User: How does this minibinder sit on its target, the protein GrpE from Ferrovum?

Target: MSTSEPIDSSFSNSENPSPASADSAPALSPPEDWQAALTQAEEALRTKDDECLRLRADMENLRKRTATELSQARKFALESFAGELLAVMDSLEAAQQVKEASLDSYRNGVELTARQLTSVFDKFHIQAIHPEGQRFDPNRHQAIASLEHDEIPAQNVISVMQKGFILHERVLRPALVTVSKGKAGSPS

Starting design: SRRERRRQARIKREALDLAENAAPYLSSEEQEDIFRRFLRKSFPKISARNIEEVVAYGRRLSRELRAQ

Backbone model:
Amino acid sequence: MSTSEPIDSSFSNSENPSPASADSAPALSPPEDWQAALTQAEEALRTKDDECLRLRADMENLRKRTATELSQARKFALESFAGELLAVMDSLEAAQQVKEASLDSYRNGVELTARQLTSVFDKFHIQAIHPEGQRFDPNRHQAIASLEHDEIPAQNVISVMQKGFILHERVLRPALVTVSKGKAGSPS
Amino acid sequence: SRRERRRQARIKREALDLAENAAPYLSSEEQEDIFRRFLRKSFPKISARNIEEVVAYGRRLSRELRAQ
């Protein structure tokens, strides 16, 4: 069977397209065929409406579940960290219960507890900022004075008064430092 | 000597200004000891007498801040 495309009849705005060349276009014919096409279109619309209602219900259920999960994540975000801190608290309370301890014994207990706290910080990605001898970084350091210094180059940290701390990439607090201007009489 | 007194007076003026900025952080004897070390590192030629005078000044300012 040879196939030919009756292009002229397809583009003539005819309401009776040739059945030999039409893929899925409905033939225009008596009112009954129009009613069947309308009924099909209405049923397709109802099907799409039902799908939209189902998708909206699914989206509402997803939003509720996500909001609940986020709320729980925020509420218990500190659980692991707080749990690790309990051992540090226990060590401090044990040290407070010791009566008549020697100065050396008390000092050793404080050092042990400090190591425990540092280990908890390391586990949770909390790092100290102690930039002695390093270049001043205004994102991580706060200068409380700028001073002339014979040995430390300009824009380098002379001394740290208070350590800073950073959680992952967020600075919890900057280190408090003095910054060198360089030697007296040096060009600024 | 006259030269040494002038040097110490200049150092003391700068250290007193530093103490004003540090006063909010001087709430305990441990913080004062840290501050003494901080002063020695920040001003290598500061005399021991001037260190104690600057610490006392910072302590007084710290007490005034807490009393407000």

Expert: It lies across several strands and their neighbouring loops. From binder helix 1, L18 rests against target I144 and T178, and N21 hydrogen-bonds to the I144 backbone. Binder Y25, in the following loop, meets target Q162 and L176.

From helix 2, F35 touches target M161, while F38 spans target I144, S159, V160, M161 and T178. Binder K41 forms a salt bridge with target E132, and binder S42 hydrogen-bonds to target T178. In the next loop, F43, P44 and K45 meet target L147, H149 and D150, respectively.

All structures and binding effects here are predicted by computation, not measured.

User: What happens with binder mutations L26→P and F38→R?

Expert: This candidate ranks far lower than the start and has no reliable pose. Arginine puts a charge where F38 covers a largely nonpolar patch, and proline may distort the loop where L26 grazes target M161. Either could be responsible.

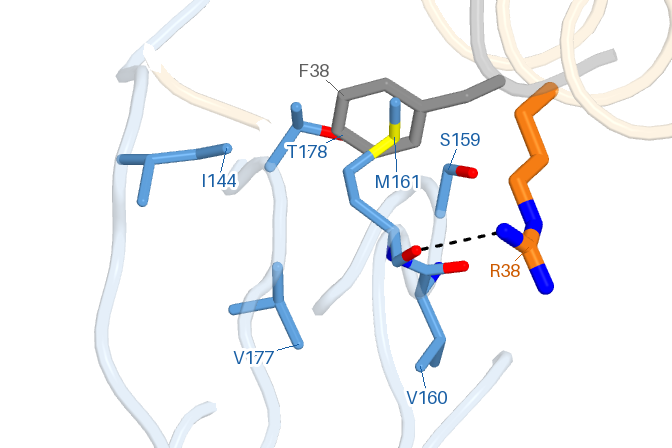
F38→R near target I144, M161 and T178, with the old side chain gray, the new one orange and target residues blue. Throughout, dashed lines are the polar contacts of just the one model drawn; the text goes by what most predictions agree on, which may be fewer bonds.

User: And Y25→F?

Expert: Predicted affinity decreases. The ring that lies against target Q162 and L176 loses only its hydroxyl, but the binder can no longer be placed with confidence, so the cause is unclear.

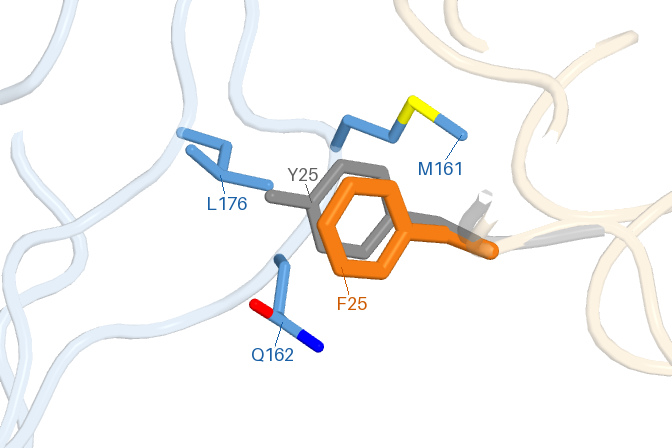
Y25→F overlaid on the earlier pose, beside target M161, Q162 and L176.

User: What about N21→R with Y25→L?

Expert: The pair ranks higher and becomes the current lead. R21 keeps the hydrogen bond to the target's I144 backbone, while L25 sits against target M161 and Q162 instead of Q162 and L176. Leucine plausibly suits the nonpolar methionine, though neither mutation can be credited alone.

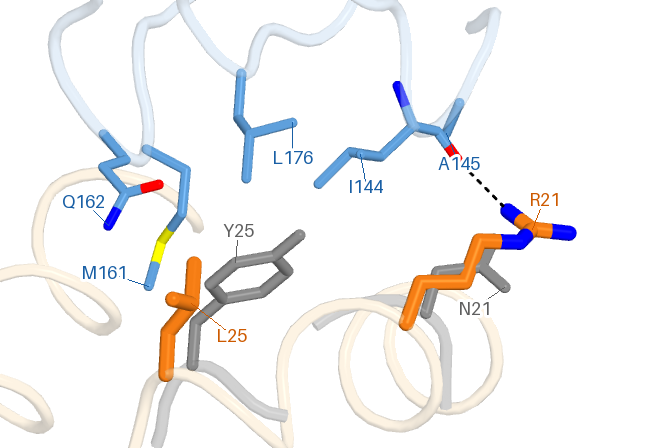
N21→R and Y25→L with target I144, M161, Q162 and L176.

User: How do K41→H and S42→V fare?

Expert: They greatly underperform the current lead in silico, with no dependable pose. Histidine is unlikely to keep the salt bridge to target E132, and valine lacks the hydroxyl for bonding to target T178, but their effects cannot be separated.

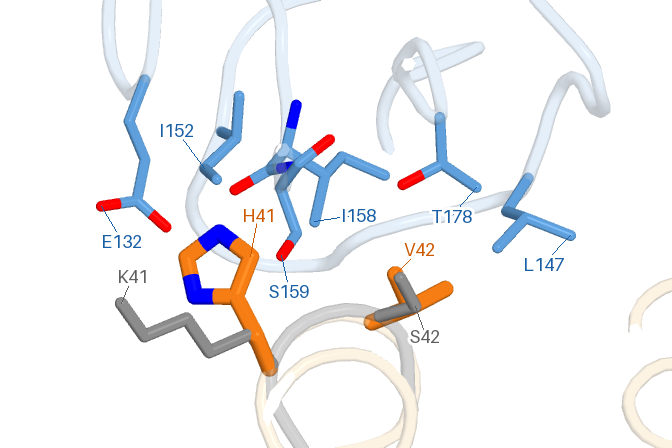
K41→H and S42→V overlaid on the earlier pose, near target E132, S159 and T178.

User: What does L25→N do?

Expert: Predicted affinity is lower. Leucine nestles against target M161 and Q162, whereas asparagine only skims them and L176. This loop position seems to need more nonpolar surface.

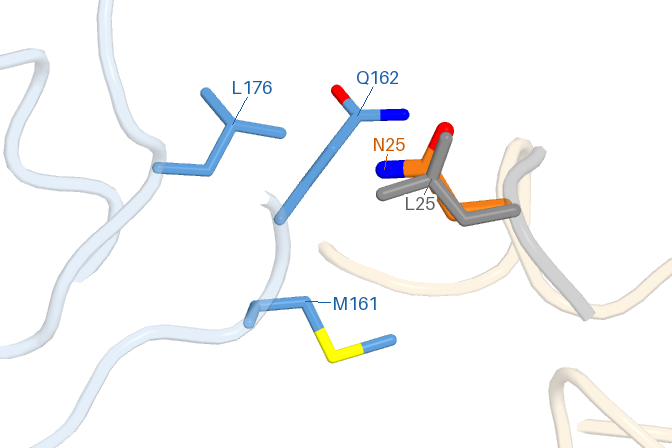
L25→N beside target M161, Q162 and L176.

User: And L18→W?

Expert: It ranks far lower. Leucine fits against target I144 and T178, while tryptophan yields no trustworthy pose, perhaps because its double ring is too large for that space.

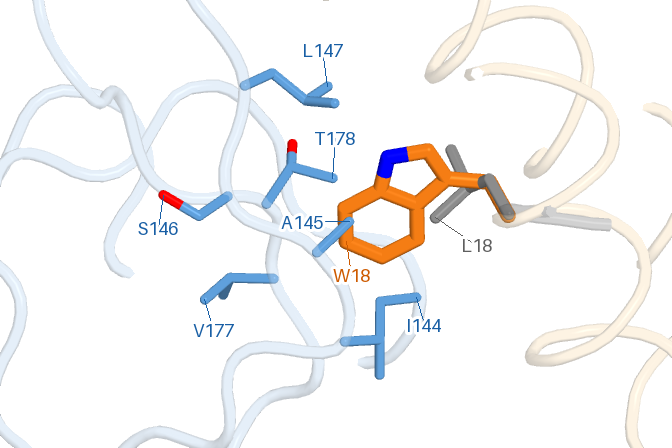
L18→W overlaid on the earlier pose, near target I144 and T178.

User: What comes of F38→A?

Expert: Predicted affinity is about the same, and the current lead keeps F38. Alanine gives up the ring's broad contact and just brushes target S159 and M161. New contacts may compensate: binder L25 reaches target L176, binder I34 meets target M161, and binder K41 makes a backbone hydrogen bond to target H149.

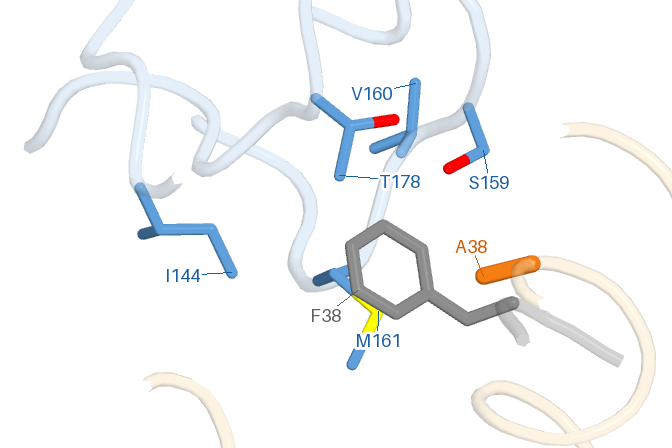
F38→A with target I144, S159, V160, M161 and T178.

User: How about E30→A?

Expert: Predicted affinity increases, and A30 is carried forward. Neither side chain at this helix 2 position touches the target consistently, so the contacts do not explain the gain.

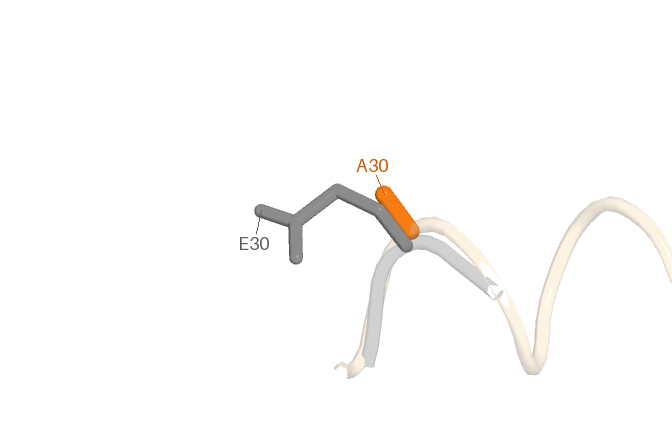
E30→A, with no target residue close enough to draw.

User: And K41→R with N50→D?

Expert: The candidate ranks about level with the current lead and is not kept. Arginine, also positive, reproduces lysine's salt bridge to target E132 and contact with S159. Binder position 50, in helix 3, makes no lasting target contact either way.

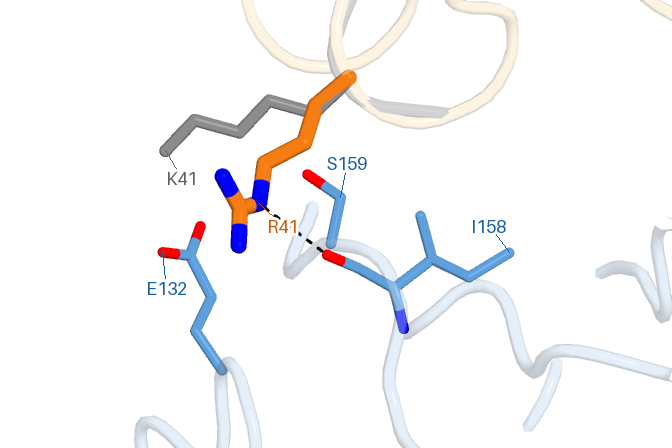
K41→R beside target E132, I158 and S159.

User: What about F35→Q with K41→M?

Expert: Predicted affinity decreases sharply, and the pose becomes uncertain. Polar glutamine replaces the ring against target M161, and methionine removes the charge that pairs with target E132. Either loss might contribute.

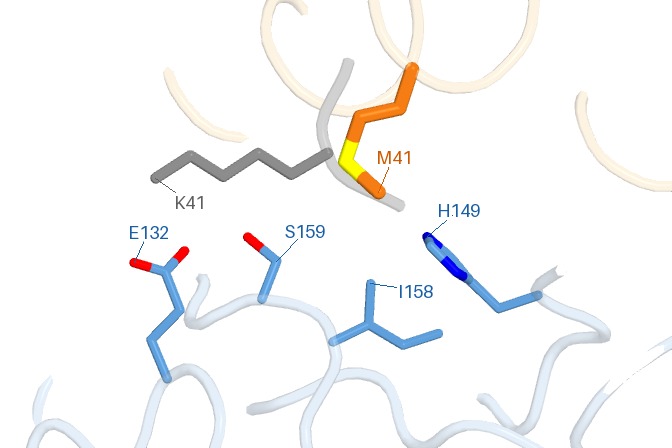
K41→M overlaid on the earlier pose, near target E132 and S159.

User: How do L25→Y and F38→Y compare?

Expert: Together they rank far lower, without a convincing pose. Position 25 trades the leucine against target M161 and Q162 for its original tyrosine, while position 38 gains a hydroxyl that may crowd the target strands. How much each matters is unresolved.

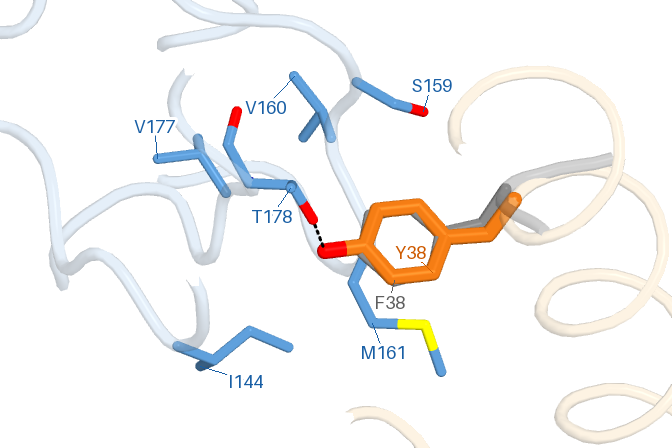
F38→Y with target I144, S159, M161 and T178.

User: And I34→H with F38→V?

Expert: This candidate outperforms the current lead in silico and replaces it. Where I34 hardly reaches target M161, H34 rests on it and hydrogen-bonds to the backbone of V160 and M161. Binder V38 covers only target S159 and M161, while binder A22 and S42 gain packing against target M161 and T178, respectively. The smaller valine may let the helices settle as histidine engages the strand, but the gain belongs to the pair.

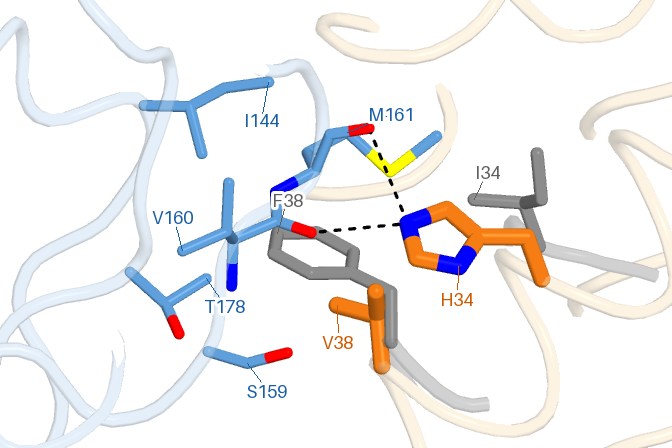
I34→H and F38→V near target S159, V160 and M161.

User: What does S42→Y do?

Expert: Predicted affinity is far lower. Serine both bonds to and fits against target T178, whereas tyrosine leaves no reliable pose. Its ring probably cannot fit there, even though it carries a hydroxyl too.

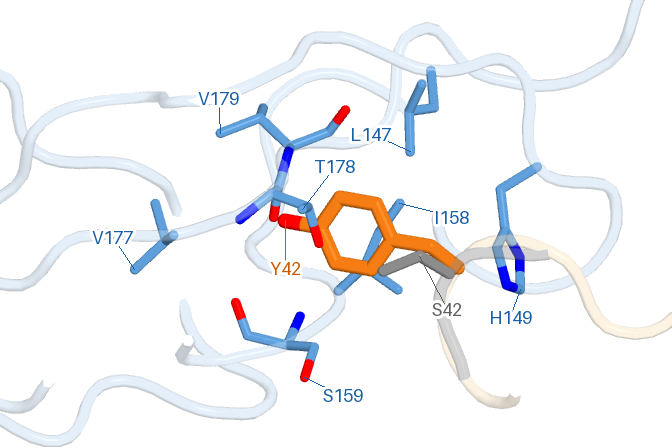
S42→Y overlaid on the earlier pose, near target L147, S159 and T178.

User: And V38→Y?

Expert: It underperforms in silico by a wide margin. Tyrosine keeps valine's contacts with target S159 and M161, adds V160 and hydrogen-bonds to T178. However, binder L18 and S42 both lose their packing against that threonine, suggesting that the ring makes its contacts at its neighbours' expense.

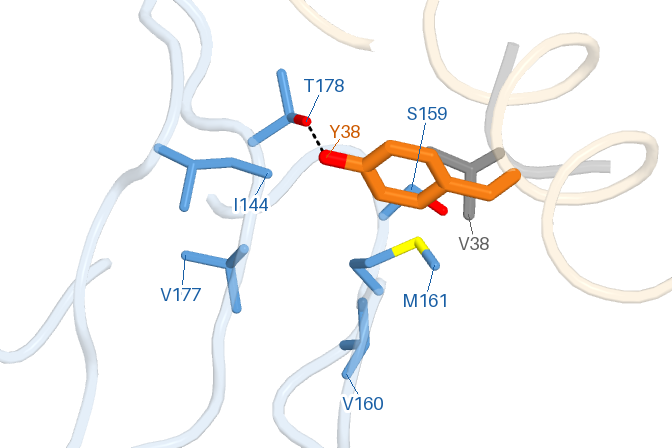
V38→Y with target S159, V160, M161 and T178.

User: What about A22→W with V38→N?

Expert: The pair ranks far lower. In helix 1, W22 reaches target I144 as well as M161. Binder N38 hydrogen-bonds to target S159 and the V160 backbone but gives up M161, as does binder F35. Binder S42 gains a bond to target S159 and loses its packing on T178. The new polar contacts may not repay the lost packing, though neither mutation is isolated.

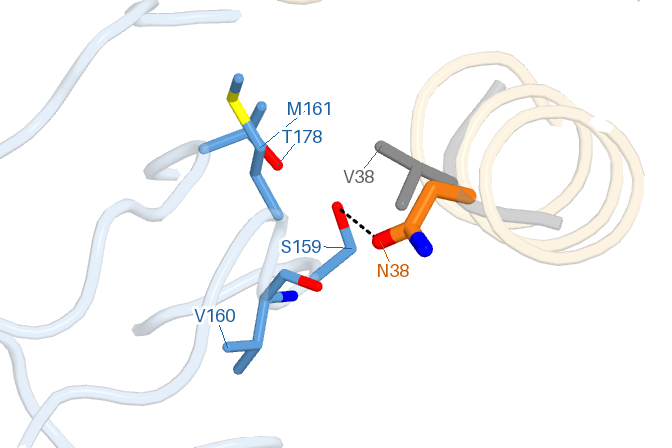
V38→N beside target S159, V160, M161 and T178.

User: How do V38→M and K41→R fare?

Expert: Predicted affinity decreases. M38 keeps target M161 but loses S159, and binder S42 again trades packing against target T178 for a bond to S159. Binder R41 retains lysine's contacts, so methionine is the likelier cause, although that remains an inference.

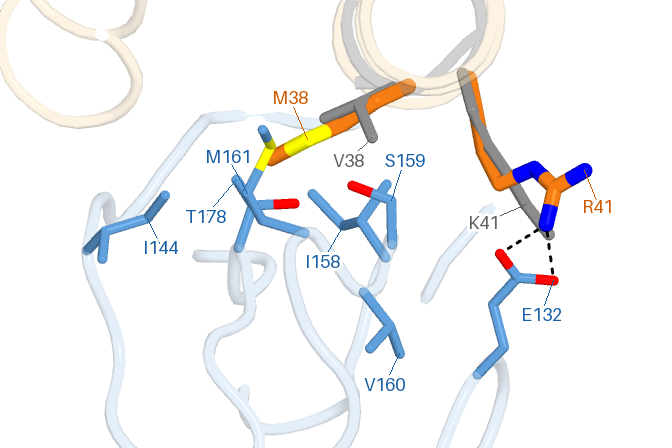
V38→M and K41→R near target E132, S159, M161 and T178.

User: And K41→Q?

Expert: Predicted affinity is essentially unchanged, and K41 stays. Glutamine loses the salt bridge to target E132 and contact with I158, but keeps the backbone bond to H149 and adds a hydrogen bond to S159. The salt bridge thus appears replaceable.

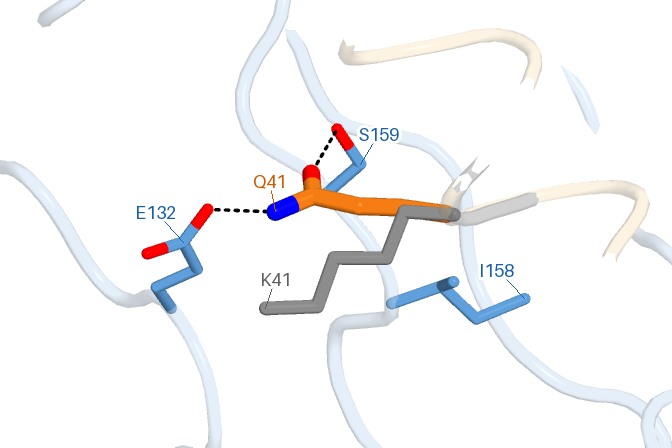
K41→Q beside target E132, I158 and S159.

User: Which design ranks highest overall?

Expert: The one carrying N21→R, Y25→L, E30→A, I34→H and F38→V. It ranks far higher than the start, and its interface is predicted with confidence.

Final design: SRRERRRQARIKREALDLAERAAPLLSSEAQEDHFRRVLRKSFPKISARNIEEVVAYGRRLSRELRAQ

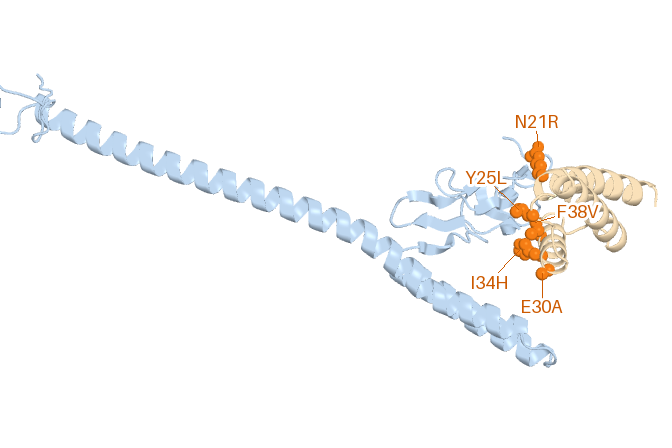
The final complex, with the target pale blue, the binder pale orange and side chains that differ from the start as orange spheres.

User: What does this target want from a binder?

Expert: The predictions favor nonpolar cover around target M161, supplied by binder A22, L25, F35 and V38, and a moderately sized L18 against target I144 and T178. Hydrogen bonds to the target backbone, from binder R21 and H34, accompany that packing, while the small, polar S42 suits target T178.

Toward the edge, binder position 41 accepts long polar side chains such as lysine, arginine or glutamine. Binder F43, P44 and K45 keep their contacts with target L147, H149 and D150, though no candidate varies them.

The predictions disfavor large aromatics at binder positions 18 and 42, asparagine or phenylalanine at 25, and tyrosine at 38, where alanine is tolerated. Arginine, asparagine and methionine at 38 are also suspect, though seen only in pairs. Here, a compact side chain that preserves its neighbours' packing is expected to serve better than one that adds contacts while disturbing theirs.